The target is a type III secretion protein from Burkholderiales.

Target sequence: MLSDTEARQWLRLRQLRVQRARQALAQAQSEERQAVAAVEDREARIEQGRRLIVELAFHWGGAGSADMPRWVHQVQAHGEALGERLERDEYALLDERETLEQAQAEVQRRRAELARAQAREDAVDATLKDQRRQISQAREQQAELEAEDACRAVH

Starting binder sequence: MSREEIKKALRRKVEIIRNGLEDKGLDFLFEVLDLAKKYPEFIDELSEIAKALVQFQAAVQKSYEELMALINKNF

Co-folded model of the target and the binder:
Amino acid sequence: MLSDTEARQWLRLRQLRVQRARQALAQAQSEERQAVAAVEDREARIEQGRRLIVELAFHWGGAGSADMPRWVHQVQAHGEALGERLERDEYALLDERETLEQAQAEVQRRRAELARAQAREDAVDATLKDQRRQISQAREQQAELEAEDACRAVH
Amino acid sequence: MSREEIKKALRRKVEIIRNGLEDKGLDFLFEVLDLAKKYPEFIDELSEIAKALVQFQAAVQKSYEELMALINKNF
């Protein structure tokens, strides 16, 4: 059906598709790792912010109480800044978690695409092998018929 | 849209179109080969069509490589 030249070209087209799917998966995995790192970094920053707020509250109730009237405005401003930072971080975490979820879904899509590309390459290879077997069988059948005709012609 | 956003958008569209055409071209070629099995009296005609389809798919792939290279060069 296909010549050796066209068969090799067809298989190479399938191999190129598989290579592109592998590259796309690798890129999606890199983006997933970046999204994981962003979430982890944000979570650590939120934890730090919460600890700083608790430490500020402890300092007010204990070690700094004798000086508290003189420093009230500064402590209150610092507490407000920590609270505002924490609020911004919590909103950013929501966005970063959504980005991670989308990156994970993209990795799964790219895995499915690679699996499909590999299955189609296998189907092309199997089809070409079946074609070669059919050609070999047809040549054997023709050679048998020619041998039978040659035998009859002698007689 | 930034320069990088335009580049990503163009590359994504090329990817979608190329993959769709490759999928449809693969399916069509399998159909031609299946017809050749079912109707061996037309094997010569169907073989010519199958050969042309492989060559067409190769030309389309080359065209999309050139288009991708142009997008990468310009953005």

Every structure and outcome described here reflects a computed view of the interface, not a laboratory measurement.

## Step 1: Glu22

Changing binder glutamate 22 to tryptophan makes for a much worse predicted binder. Glu22, on the first helix, forms salt bridges with target Arg17 and Arg20, whereas the variant cannot be placed reliably. A bulky, neutral ring probably cannot replace that charge pairing. The starting sequence remains the working design.

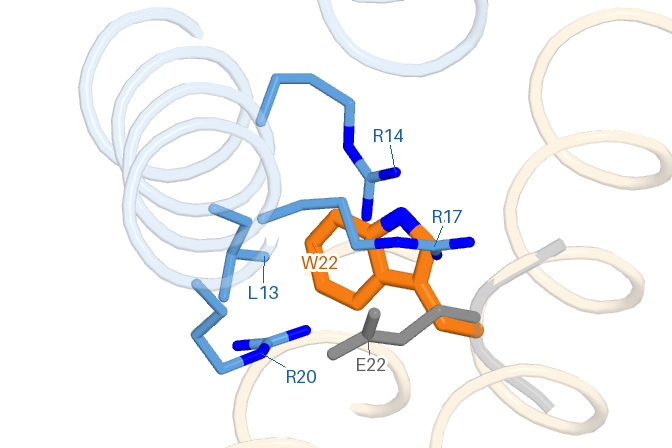
Glutamate 22 (gray) to tryptophan (orange), overlaid on the working design's pose, with target Leu13, Arg14, Arg17 and Arg20 in blue. Throughout, dashed lines are the polar contacts of just the one model drawn; the text follows the consensus of the predictions, so the two can differ.

## Step 2: Asp27

The aspartate 27 to tryptophan variant is predicted to bind far worse and is dropped. Binder Asp27 only grazes target Arg120, and the variant has no dependable pose, so the contacts do not explain a loss this large.

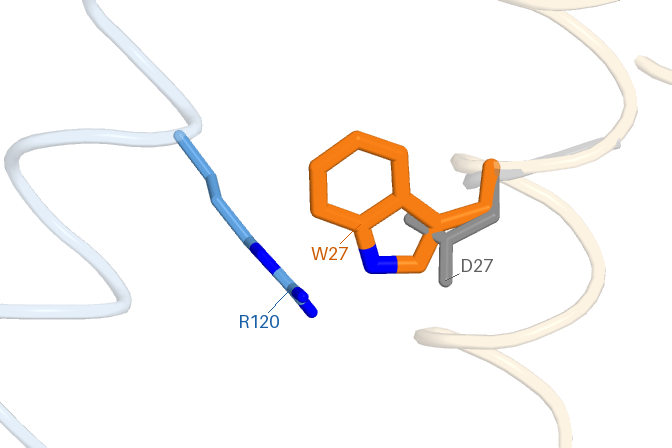
Aspartate 27 to tryptophan, overlaid on the working pose beside target Arg120.

## Step 3: Phe30

With phenylalanine 30 changed to isoleucine, the modelled complex seems much more loosely bound. Binder Phe30 rests against target Trp10, Ala123, Val124 and Thr127, while the variant's placement is uncertain. Isoleucine branches close to the backbone and may fit this helical site poorly. Phe30 stays.

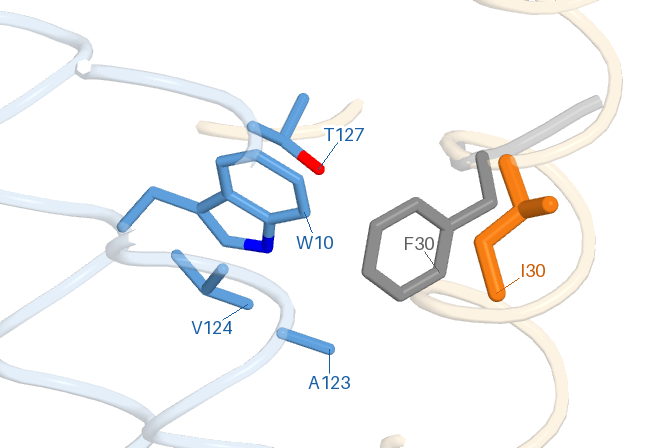
Phenylalanine 30 to isoleucine, superimposed on the working pose with target Trp10, Ala123, Val124 and Thr127.

## Step 4: Leu29

On changing leucine 29 to tyrosine, the predicted association deteriorates sharply. Binder Leu29 lies against target Trp10, and no reliable arrangement emerges for the variant. The larger, rigid ring may not fit where leucine does, and the substitution is discarded.

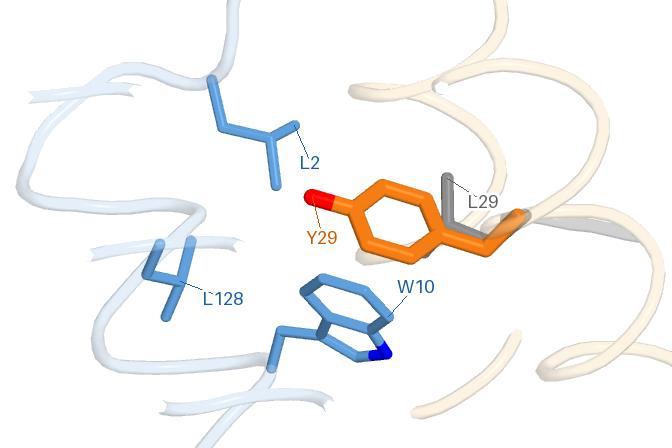
Leucine 29 to tyrosine, overlaid on the working pose near target Leu2, Trp10 and Leu128.

## Step 5: Glu15

Modelling glutamate 15 to glutamine suggests much poorer binding. Binder Glu15 forms a salt bridge with target Arg110, although it also lies near the like-charged target Glu113. The variant's contacts cannot be assigned. Because glutamine keeps roughly the same shape, the loss probably reflects the missing charge. Glu15 is retained.

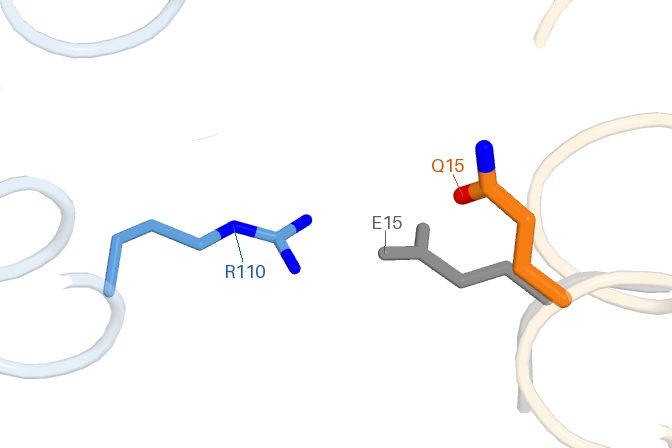
Glutamate 15 to glutamine, superimposed on the working pose beside target Arg110.

## Step 6: Glu15

Changing glutamate 15 to arginine gives a binder predicted to be far weaker, and it is set aside. No trustworthy pose results. Arginine could in principle pair with target Glu113, but it removes the acidic partner of target Arg110 and may repel that residue.

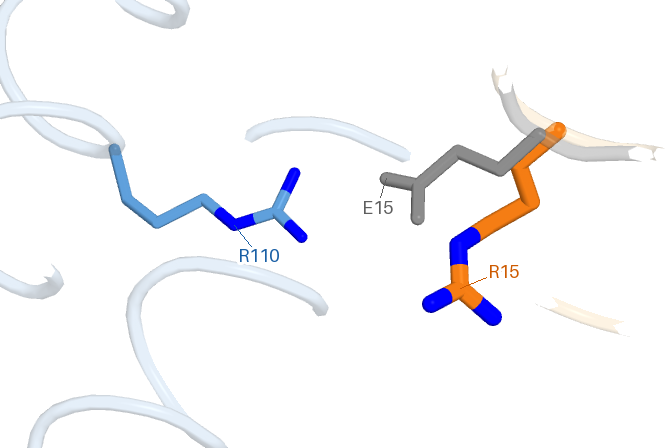
Glutamate 15 to arginine, overlaid on the working pose beside target Arg110.

## Step 7: Leu33

The leucine 33 to lysine variant is expected to bind much worse. Binder Leu33, further along the first helix, packs against target Met1 and Trp10, while the variant has no well-defined placement. Burying a charge against these nonpolar side chains is probably costly. Leu33 stays.

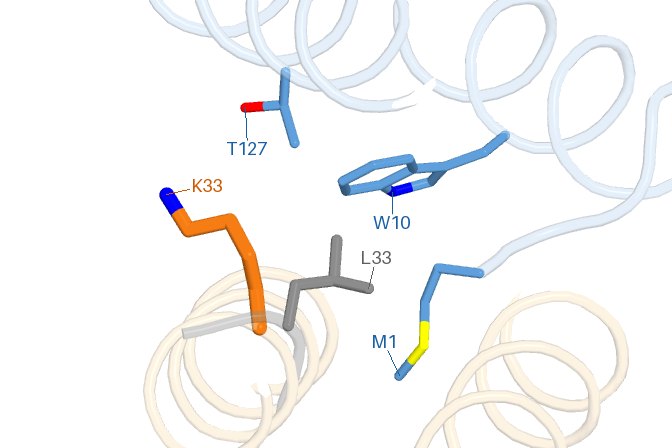
Leucine 33 to lysine, laid onto the working pose with target Met1, Trp10 and Thr127.

## Step 8: Leu29

With leucine 29 changed to phenylalanine, the computed complex seems far more loosely bound, so leucine is kept. As with tyrosine, the variant cannot be positioned reliably. Phenylalanine has no hydroxyl, which points to the ring's bulk or shape as the shared difficulty beside target Trp10.

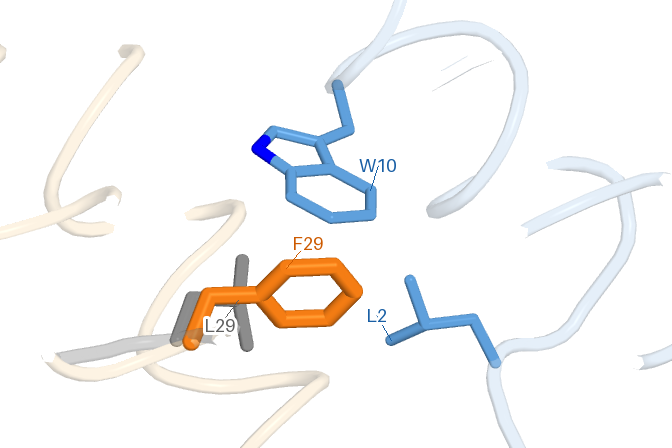
Leucine 29 to phenylalanine, overlaid on the working pose near target Leu2 and Trp10.

## Step 9: Glu15

On changing glutamate 15 to histidine, the modelled association weakens greatly. The pose is uncertain, and a mostly neutral histidine is unlikely to sustain the salt bridge to target Arg110. Glutamine, arginine and histidine all remove the negative charge, which is the likeliest common cause. Binder Glu15 remains.

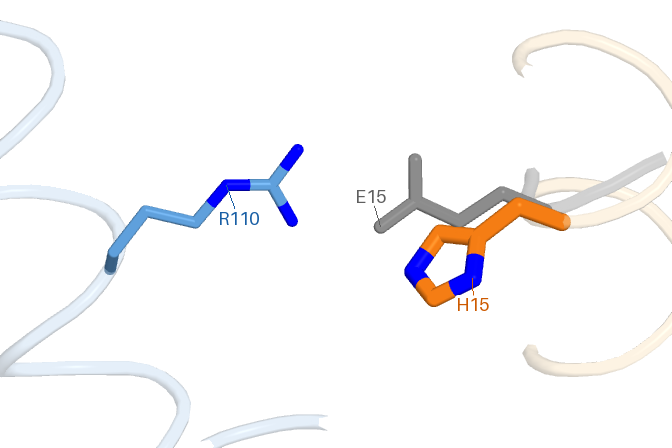
Glutamate 15 to histidine, laid onto the working pose beside target Arg110.

## Step 10: Asp23

Modelling aspartate 23 to tyrosine suggests far poorer binding. Binder Asp23 forms salt bridges with target Arg17 and Arg120 and packs against the latter, whereas the variant has no dependable placement. A compact acid probably suits the space between these arginines better than a neutral ring. Asp23 is kept.

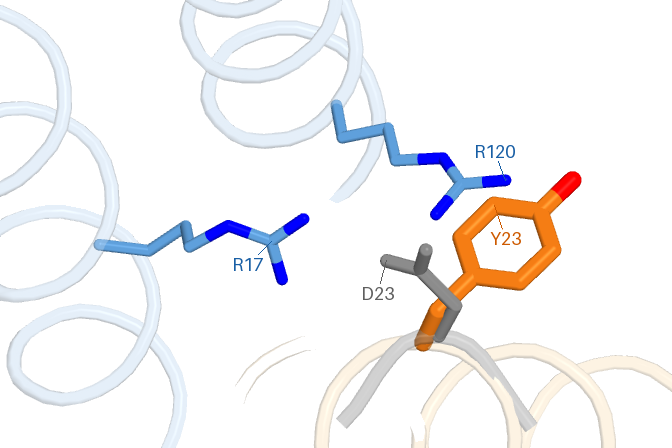
Aspartate 23 to tyrosine, superimposed on the working pose with target Arg17 and Arg120.

## Step 11: Glu22

Changing glutamate 22 to lysine makes for a much worse binder in the prediction and is not adopted. The variant's pose is unresolved, but lysine reverses the charge that pairs with target Arg17 and Arg20. Together with the tryptophan result, this suggests that the position needs an acid.

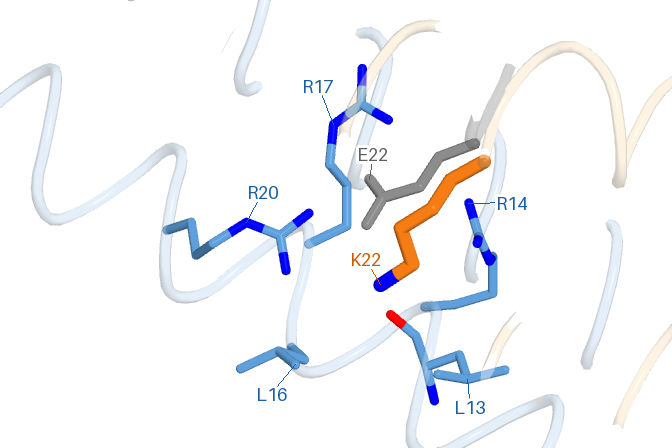
Glutamate 22 to lysine, overlaid on the working pose with target Leu13, Arg14, Leu16, Arg17 and Arg20.

## Step 12: Gln57

The glutamine 57 to methionine variant is predicted to bind far worse. Gln57, on the binder's second helix, makes only glancing contact with target Trp10, Leu13 and Arg14, and the variant cannot be placed with confidence. These light contacts leave the loss unexplained. The working design is still the starting sequence.

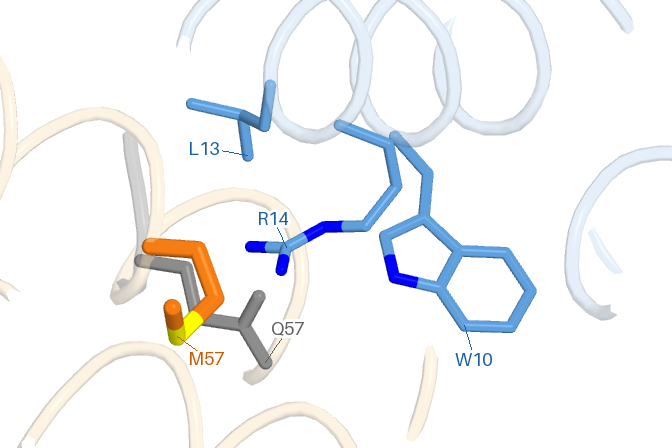
Glutamine 57 to methionine, laid onto the working pose near target Trp10, Leu13 and Arg14.

## Step 13: Gln55

With glutamine 55 changed to histidine, the modelled complex seems more tightly bound. Both side chains merely brush target Glu6 and Gln9 from the second helix, so local contacts do not explain the gain.

Elsewhere, binder Arg12 gains a salt bridge with target Glu113, binder Arg18 shifts from target Arg20 to Arg17, and binder Asn19 stops packing against that Arg17. The benefit may therefore be indirect. His55 enters the working design.

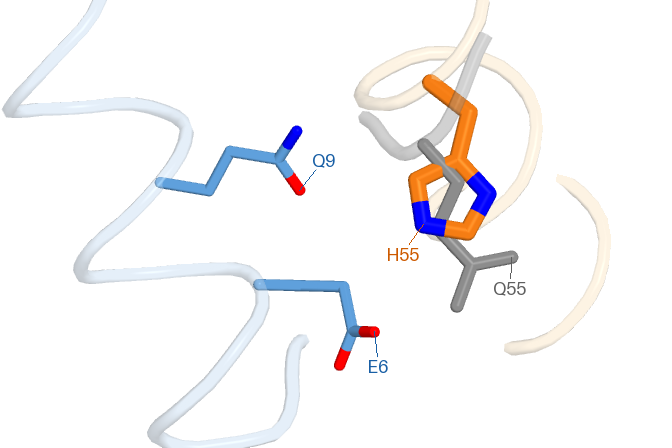
Glutamine 55 to histidine, with target Glu6 and Gln9.

## Step 14: Arg18

On changing arginine 18 to threonine, the predicted association improves. Binder Arg18 presses against the like-charged target Arg17, whereas Thr18 only grazes target Arg20. Removing a positive charge from this basic surface probably relieves repulsion.

Nearby, binder Asn19 moves its hydrogen bond from target Arg17 to Arg20 and packs against Arg17. Binder Glu22 gains a salt bridge with target Arg20 but loses packing against Arg17, and the bridge from binder Arg12 to target Glu113 disappears. Thr18 is carried forward.

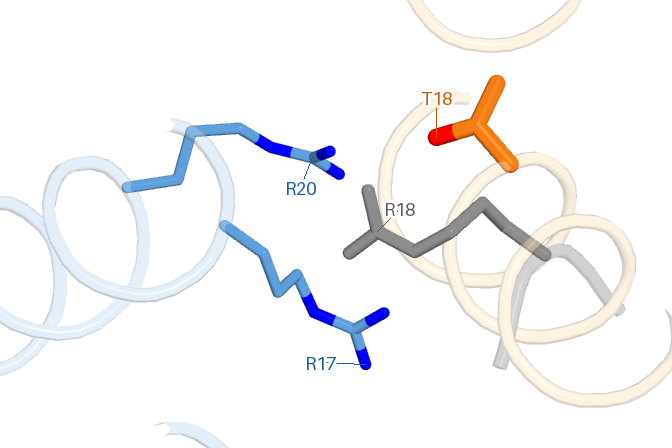
Arginine 18 to threonine, with target Arg17 and Arg20.

## Step 15: Thr18

Modelling threonine 18 to serine suggests essentially unchanged binding. Binder Thr18 has only marginal contact with target Arg20, and serine has no persistent target contact. This supports the inference that the earlier gain comes from removing arginine. The working design keeps Thr18.

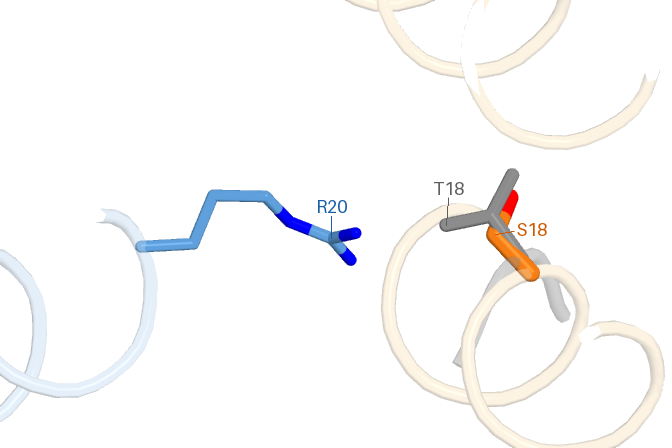
Threonine 18 to serine, beside target Arg20.

## Step 16: Asn19

Changing asparagine 19 to tyrosine makes for a binder of about the same predicted strength. Binder Asn19 packs against target Arg17 and hydrogen bonds to Arg20, while tyrosine lies against both. The added packing may offset the lost hydrogen bond. Asn19 stays.

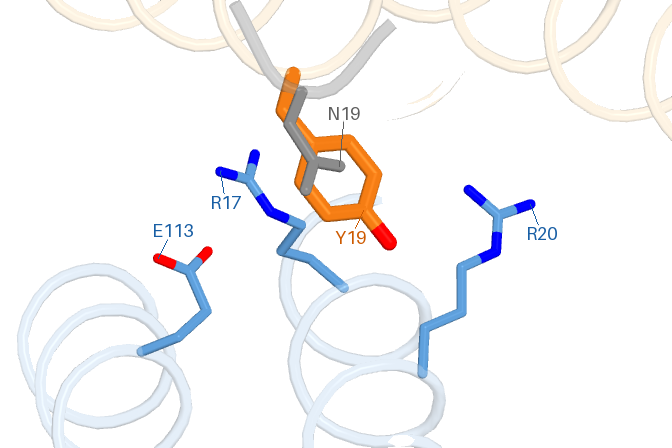
Asparagine 19 to tyrosine, with target Arg17, Arg20 and Glu113.

## Step 17: Leu26

The leucine 26 to aspartate variant is expected to bind better. Binder Leu26 packs against target Trp10, Arg14 and Arg120. Aspartate keeps the packing with Trp10 and Arg14, adding a hydrogen bond to the former and a salt bridge to the latter. An acid probably suits this site because it can satisfy polar groups that leucine only covers.

Elsewhere, binder Arg12 regains its bridge to target Glu113, binder Asp23 adds a backbone hydrogen bond with target Arg120, and binder Phe30 gains packing against target Thr127. Binder Glu15 is no longer close to target Glu113. On the second helix, Gln57 loses a hydrogen bond to target Arg14, and Ala58 loses packing against target Leu13. Asp26 joins the working design.

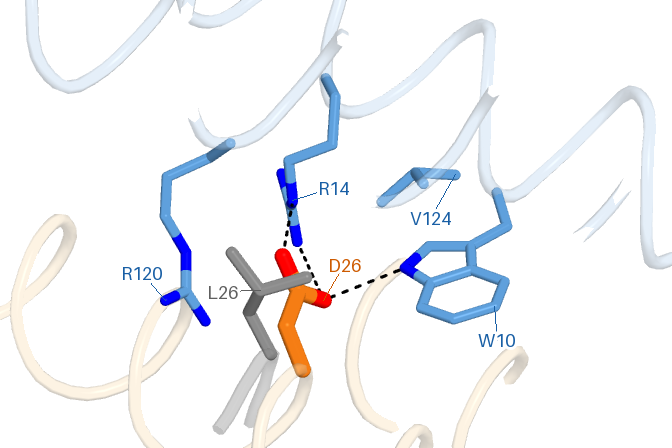
Leucine 26 to aspartate, with target Trp10, Arg14, Arg120 and Val124.

## Step 18: Phe30

With phenylalanine 30 changed to glutamine, the computed complex seems about as tightly bound. Packing against target Trp10, Ala123, Val124 and Thr127 gives way to a hydrogen bond with Thr127, and binder Asp23 gains packing against target Arg120. These gains may compensate for the ring, so an aromatic residue appears dispensable here. The isoleucine result comes from a different background, which limits comparison. Phe30 is retained.

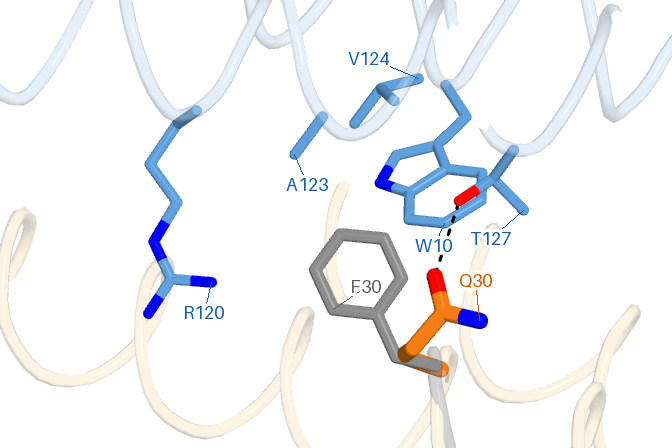
Phenylalanine 30 to glutamine, with target Trp10, Arg120, Ala123, Val124 and Thr127.

## The resulting design

The best design combines glutamine 55 to histidine, arginine 18 to threonine and leucine 26 to aspartate. It is predicted to bind far better than the starting sequence, and its interface is modelled with confidence.

Final binder sequence: MSREEIKKALRRKVEIITNGLEDKGDDFLFEVLDLAKKYPEFIDELSEIAKALVHFQAAVQKSYEELMALINKNF

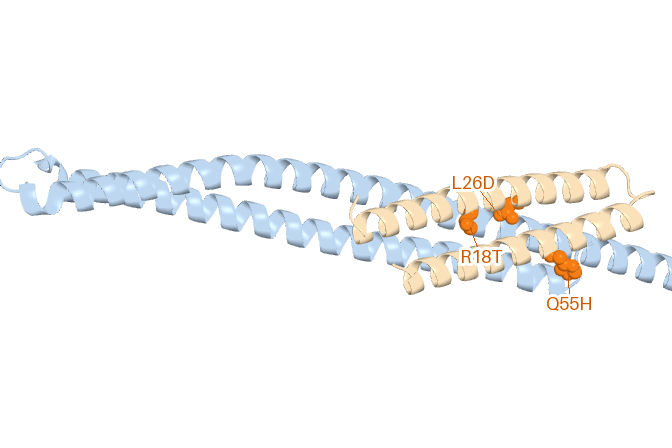
The final complex, with the target in pale blue, the binder in pale orange and the substituted side chains as orange spheres.

## What this target wants from a binder

The predictions favor an acidic face on the binder's first helix, set against the target's arginines. Binder Glu15 pairs with target Arg110, while binder Glu22, Asp23, Asp26 and Asp27 engage the cluster of target Arg14, Arg17, Arg20, Arg116 and Arg120. Beside them, binder position 18 does better with a small, neutral side chain than with arginine, and position 19 accepts asparagine or tyrosine.

Around target Trp10, the predictions favor leucine at binder positions 29 and 33, with phenylalanine or, in the final background, glutamine at 30. On the second helix, binder Val54 packs against target Leu2, Glu6, Gln9 and Trp10, and binder Gln61 hydrogen bonds to target Arg20, though neither position is varied. Histidine is preferred to glutamine at binder position 55, and glutamine to methionine at 57, for reasons the contacts leave unclear.

The predictions argue against removing or reversing the binder's negative charges at 15 and 22, or replacing the aspartates at 23 and 27 with large rings. They also disfavor an aromatic residue at 29, isoleucine at 30 and lysine at 33.